This site mixes greasy and charged chemistry. Along its helices and a neighboring loop, phenylalanine, leucine and methionine side chains lie among arginines, glutamates and an aspartate. A binder has to cover the nonpolar surface without stranding the polar groups beside it.

The target is a C_GCAxxG_C_C family protein from Myxococcota, possibly a single domain of it: MAESSERALTPDEAAYVAAAREKAFVLYEGAKTPHRSCGIALAETFGVPTPAYQALRRGGITGKGSCGAIRAGEQVLGELLGDPSPTGGVTQGLRDAVSWYQQAWHARMFAGQDKPDVVCDSLVRPHGDFMGPARKAFCTNLAADVAALTAEALCRFATVRPEITRLELG

The first baseline is a nanobody: EVQLVESGGGLVQPGGSLRLSCAASDYTADEYSMGWYRQAPGKGREFVAAINFLDVTFYADSVKGRFTISRDNSKNTVYLQMNSLRAEDTAVYYCAAQKFLQIGKLYWGQGTQVTVSS

The two are predicted to dock like this:
């Protein structure tokens, strides 16, 4: 049963969040498995089909869209909590999860910023060359943080959540 | 809130070595990714190295193979082992921390001077 947004996570839920964080990190970082871009790493972390996430790479391909990881978290929640019928209404679980998720990344990840600029180019610009190690370190942590928030939203608002499966190395 | 204090800077000849330390307080290792930045006179602060919560390391190309970042969580300390030092490594070196779920904020130490002089 999904709990209120104010409750503490149980040890099992904390372990789930940690597993999602680690998996997304490994998928994006690309040393142990081939690199997945930000949105794809989120989708694969939760076992949802990845093709729809291709356009989220580098802020909508162009760098001018929002961070693909942050956007992918919403898409994962929609896939897992939404009504499968294209004519169905917004489920209460999805409404609650997205509201919590948006508040959480706004308030936690960018604390002290009234209107954080999450356009991909804006987020990565302080970290130098897009192909450089500082940007890679930043975006790897960002993907992992978003996966952690997405996992927490599932713990709080999903009736059933997907297993975080082990990566096949090699 | 994490507080960072760097030490280990000094004057060294080219080709020499130094080990920088960053003592962290209010620190839990799985909550932070840690790193080193440097700033030479008249230049912006530049990335040197980072170590994340899984102990995966990242290095600027200019230092790769010469510098090693590590940490000892029993001592709440992050290290930067700097070998084969060059004049262009001269800078103030800053320890930095990025807290889990606070990607938009870096915490900084006060800096320690490294001077490589022939």
């Amino acid at each position: 049963m999904a709990e209120s947004s104010e409750r503490a996570l149980t040890p099992d839920e904390a372990a789930y969040v940690a597993a999602a964080r680690e998996k997304a990190f490994v998928l994006y970082e690309g040393a142990k498995t081939p690199h997945r871009s930000c949105g794809i790493a989120l989708a694969e972390t939760f076992g949802v089909p990845t093709p729809a996430y291709q356009a989220l790479r580098r802020g909508g391909i162009t760098g001018k869209g929002s961070c693909g990881a942050i956007r992918a978290g919403e898409q994962v929640l929609g896939e897992l909590l939404g009504d499968p019928s294209p004519t169905g209404g917004v489920t209460q679980g999805l409404r609650d999860a997205v509201s919590w998720y948006q508040q959480a990344w706004h308030a936690r990840m960018f604390a002290g910023q009234d209107k954080p600029d999450v356009v991909c180019d804006s987020l990565v610009r302080p970290h130098g060359d897009f192909m450089g190690p500082a940007r890679k370190a930043f975006c790897t942590n960002l993907a992992a943080d978003v996966a952690a928030l997405t996992a927490e939203a599932l713990c709080r608002f999903a009736t059933v959540r997907p297993e975080i499966t082990r990566l096949e190395l090699g | 809130e994490v507080q960072l204090v760097e030490s280990g800077g000094g004057l060294v000849q080219p080709g020499g070595s130094l080990r920088l330390s960053c003592a962290a307080s209010d620190y839990t290792a799985d909550e932070y990714s840690m790193g080193w930045y440097r700033q030479a006179p008249g230049k912006g602060r530049e990335f040197v190295a980072a170590i994340n919560f899984l102990d995966v390391t990242f290095y600027a190309d200019s230092v790769k193979g010469r510098f090693t970042i590590s940490r000892d969580n029993s001592k709440n300390t992050v290290y930067l082992q700097m070998n084969s030092l060059r004049a262009e490594d001269t800078a103030v070196y800053y320890c930095a921390a990025q807290k889990f779920l606070q990607i938009g904020k870096l915490y900084w130490g006060q800096g320690t001077q490294v001077t490589v002089s022939s």

All structures and binding changes here are computational predictions, not observations. Numbering is sequential along each chain, with no antibody scheme, and every mutation is in the nanobody.

## Mutant 1

With D to N at position 30 and S to M at position 33, both in CDR1, predicted affinity decreases sharply. In the baseline, the D30 backbone hydrogen-bonds to target R21, and S33 to target N141. The mutant has no reliable placement. Methionine is longer and lacks serine's hydroxyl, a plausible cost, but the two mutations cannot be separated.

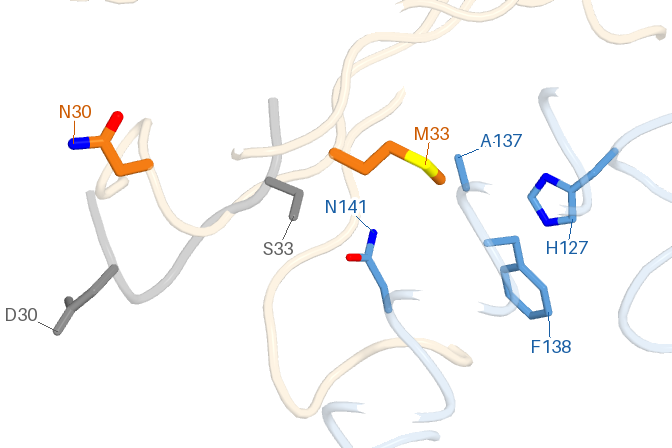
D to N at position 30 and S to M at position 33 near target F138 and N141, with old side chains gray, new ones orange and target residues blue. Each close-up shows one of several predicted models, with close polar atoms joined by dashes; a bond that most other predictions lack is treated as absent in the text.

## Mutant 2

L to G at position 54 brings a large decrease in predicted affinity. This CDR2 leucine rests against target E22 and F25. Glycine removes that nonpolar cover and loosens the backbone, and either effect could explain why the complex becomes uncertain.

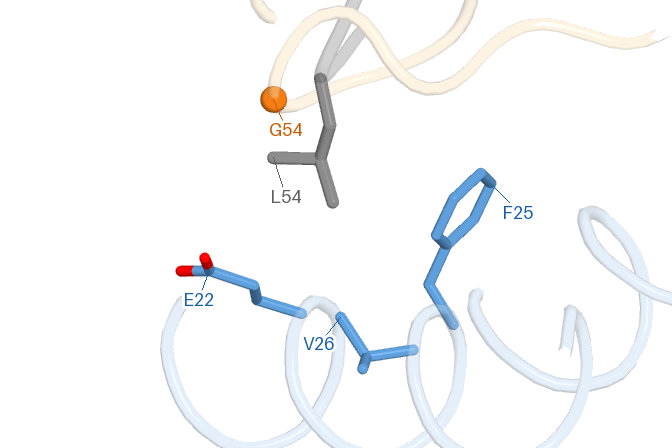
L to G at position 54, with target E22, F25 and V26.

## Mutant 3

Combining S to L at position 33 with F to R at position 53 decreases predicted affinity. No dependable binding geometry emerges. Leucine cannot reproduce serine's hydrogen bond to target N141. In CDR2, F53 lies against target R21 and F25, so arginine might bring like charges together. Either mutation could be responsible.

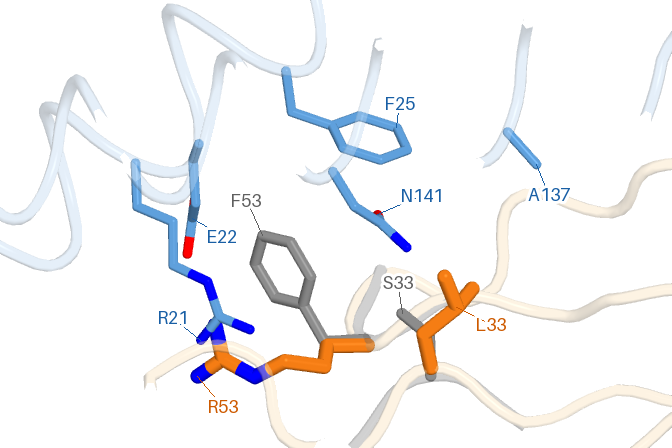
S to L at position 33 and F to R at position 53, overlaid on the baseline pose near target R21, F25 and N141.

## Mutant 4

After F to N at position 100, predicted affinity decreases steeply. The baseline's CDR3 ring contacts target R21, D145 and A148, but the mutant cannot be placed with confidence. Charged neighbors might seem to invite an amide, yet a broad nonpolar face apparently suits this spot better.

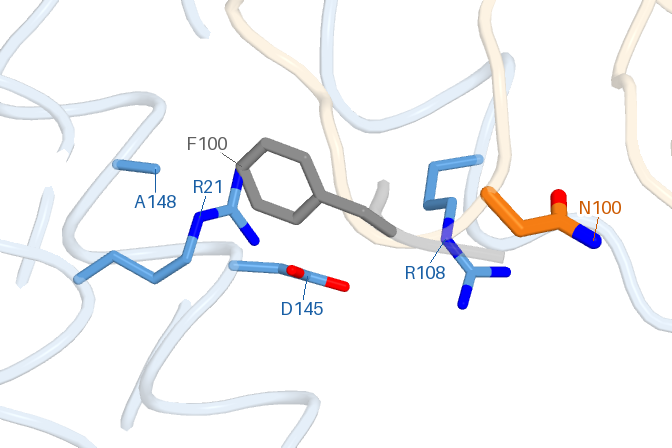
F to N at position 100, with target R21, D145 and A148.

## Mutant 5

F to I at position 100 decreases predicted affinity by a wide margin, leaving the binding mode unresolved. Hydrophobicity alone seems insufficient: branched isoleucine probably cannot span target R21, D145 and A148 as a flat ring does.

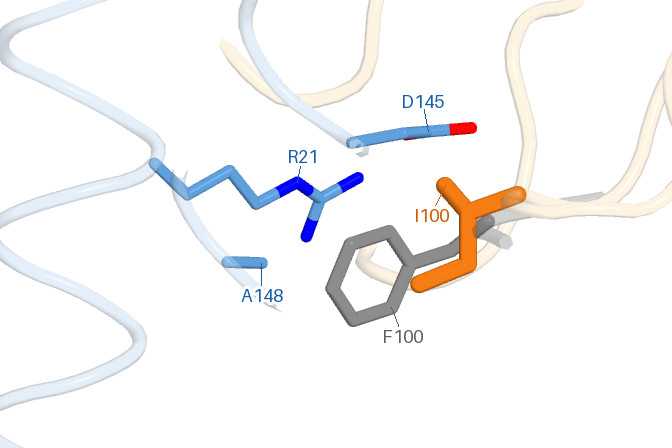
F to I at position 100, overlaid on the baseline pose beside target R21, D145 and A148.

## Mutant 6

With D to E at position 30 and F to Y at position 58, predicted affinity increases. E30 keeps the backbone hydrogen bond to target R21. In CDR2, Y58 stays against target K136 and A137 but gives up phenylalanine's contacts with F25 and E29. These contacts do not explain the gain, and neither mutation can be credited alone. Both enter the baseline.

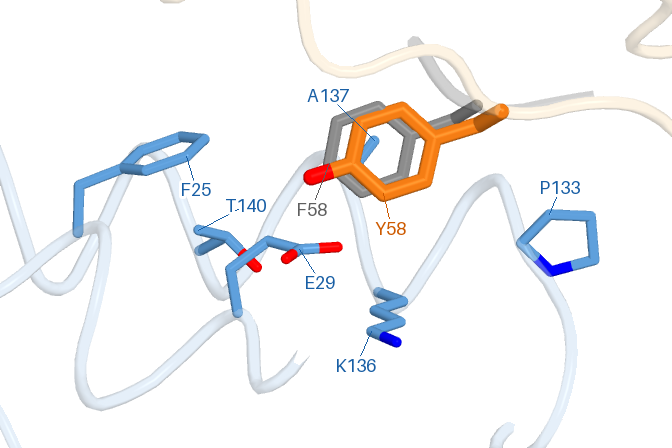
F to Y at position 58, with target F25, E29, K136 and A137.

## Mutant 7

N to G at position 52 increases predicted affinity. The CDR2 asparagine touches target F25, whereas glycine makes no persistent contact. However, the nanobody's adjacent F53 now also reaches target E22. Removing the side chain may let the loop settle more closely on the helix. G52 is carried forward.

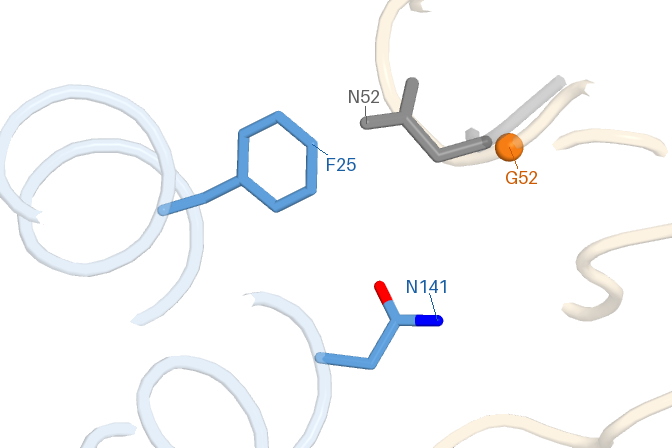
N to G at position 52, with target F25 and N141.

## Mutant 8

For F to Y at position 100 together with Q to F at position 102, predicted affinity decreases greatly. In the baseline, F100 meets target R21, D145 and A148, while Q102, also in CDR3, only grazes R108, M109 and D145. The mutant's placement is unreliable. The added hydroxyl or the new ring might disturb the loop, but this pair cannot show which.

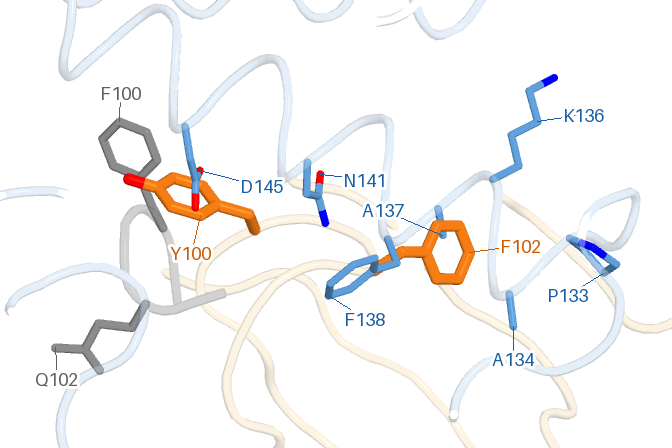
F to Y at position 100 and Q to F at position 102, overlaid on the baseline pose near target F138, N141 and D145.

## Mutant 9

An increase in predicted affinity follows S to T at position 33. Threonine preserves the hydrogen bond to target N141, and the nanobody's Q98, in CDR3, now bonds to N141 too. The extra methyl may steady this polar cluster while keeping the hydroxyl that methionine and leucine lack. T33 joins the baseline.

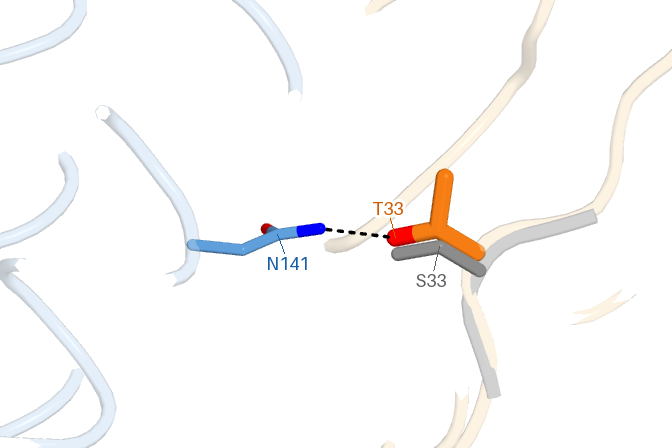
S to T at position 33, with target N141.

## Mutant 10

L to A at position 54 strongly decreases predicted affinity, and no trustworthy complex results. Alanine is less flexible than glycine, so the common problem is more likely the loss of leucine's reach toward target E22 and F25.

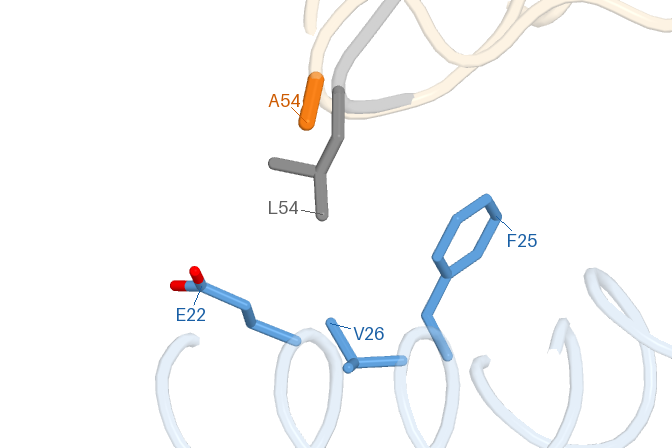
L to A at position 54, with target E22, F25 and V26.

## Mutant 11

With E to S at position 30, predicted affinity is essentially unchanged. The hydrogen bond to target R21 persists, as suits a contact made through the nanobody's backbone. Negative charge appears dispensable here. The baseline retains E30.

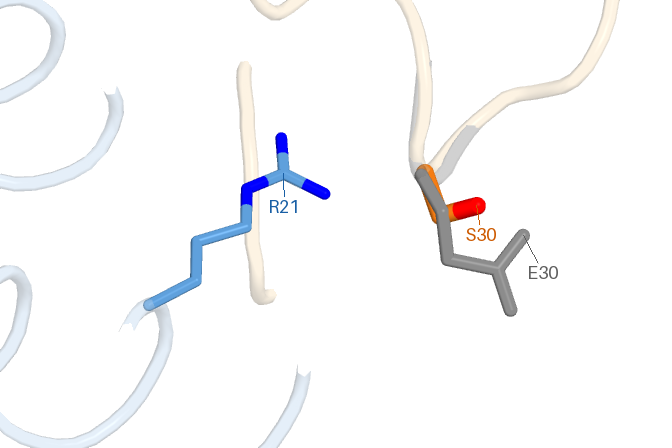
E to S at position 30, with target R21.

## Mutant 12

F to S at position 53 causes a large decrease in predicted affinity. The baseline ring lies across target R21, E22 and F25, and without it the docking is uncertain. Small, polar serine presumably cannot cover the target's aromatic ring or the carbon chains of its charged neighbors.

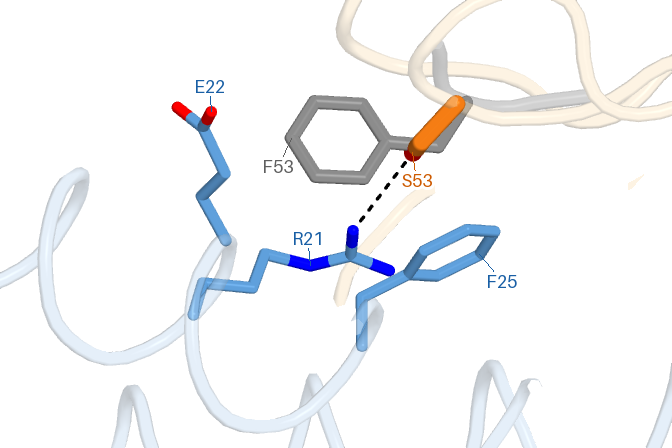
F to S at position 53, with target R21, E22 and F25.

## Mutant 13

On changing L to I at position 54 and L to I at position 101, predicted affinity decreases sharply. Baseline L54 touches target E22 and F25. In CDR3, L101 lies against target D145 and L149, and its backbone hydrogen-bonds to D145 and the M109 backbone. The mutant yields no convincing arrangement. Branching nearer the backbone could spoil either fit, though the responsible position is unknown.

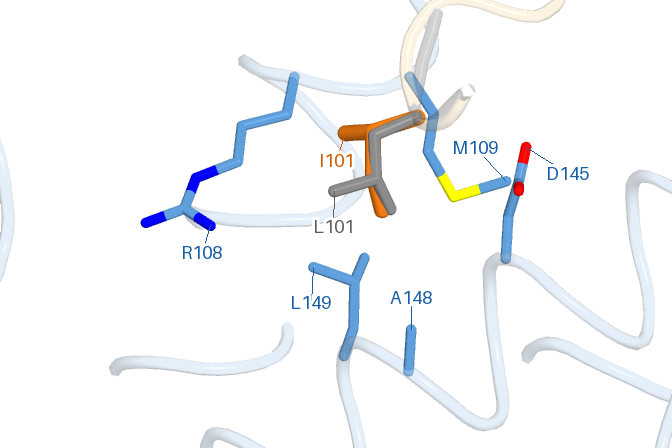
L to I at position 101, with target M109, D145 and L149.

## Mutant 14

F to G at position 100 decreases predicted affinity heavily, with no clear binding mode. Nothing remains to cover target R21, D145 and A148, and CDR3 may also become floppier. Every replacement tried here is consistent with a preference for phenylalanine's shape.

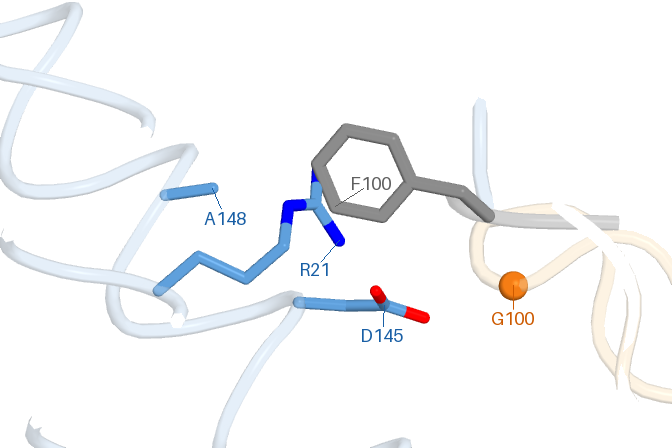
F to G at position 100, with target R21, D145 and A148.

## Mutant 15

With I to E at position 103, the decrease in predicted affinity is large. This CDR3 isoleucine nestles among target M109, F110, F138, N141 and L142. Glutamate keeps the backbone hydrogen bond to M109 and the nonpolar neighbors, but trades contact with N141 for a close approach to negatively charged D145. The nanobody's Q98 also loses its bond to N141. Charge repulsion and a carboxylate in greasy surroundings probably both contribute.

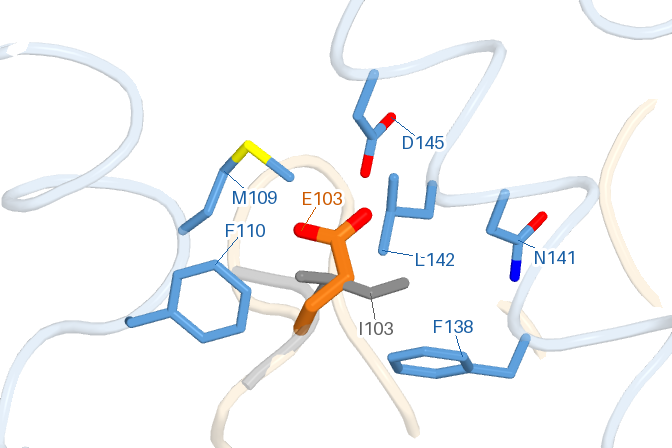
I to E at position 103, with target M109, F110, F138, L142 and D145.

## What this target wants

The best design overall is mutant 9, carrying E30, T33, G52 and Y58: EVQLVESGGGLVQPGGSLRLSCAASDYTAEEYTMGWYRQAPGKGREFVAAIGFLDVTYYADSVKGRFTISRDNSKNTVYLQMNSLRAEDTAVYYCAAQKFLQIGKLYWGQGTQVTVSS

Its modelled interface is confident, and its predicted affinity is far above the starting design's.

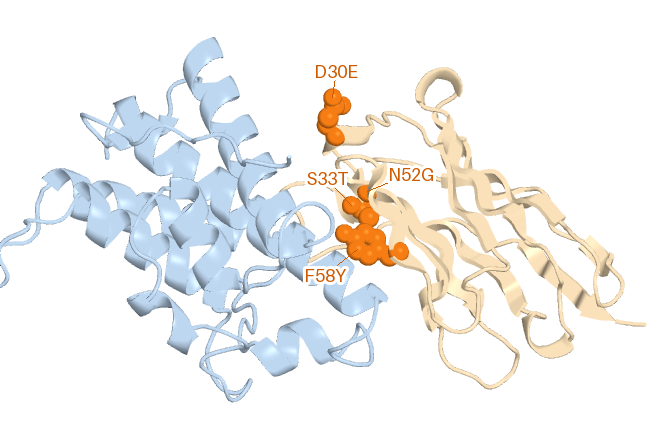
The final complex, with the target pale blue, the nanobody pale orange and side chains that differ from the start as orange spheres.

The predictions favor substantial nonpolar side chains at the main contacts. In CDR2, F53 and L54 cover the target helix around E22 and F25, helped by glycine at 52. In CDR3, F100 spans target R21, D145 and A148, and I103 occupies the greasy patch around F110, F138 and L142. Backbone hydrogen bonds from nanobody L101, I103 and G104 fasten this loop to target M109.

Target N141 is best served by threonine at nanobody position 33, alongside Q98. Position 30 binds through its backbone and accepts glutamate or serine. Tyrosine suits position 58, although its benefit is not isolated. The nanobody's V56 and framework F47 add contacts but remain untested.

The predictions argue against shrinking positions 53, 54 or 100, and against negative charge at 103. Bulky nonpolar residues at 33 and isoleucine at 54 or 101 also warrant caution, though that evidence comes only from paired mutations.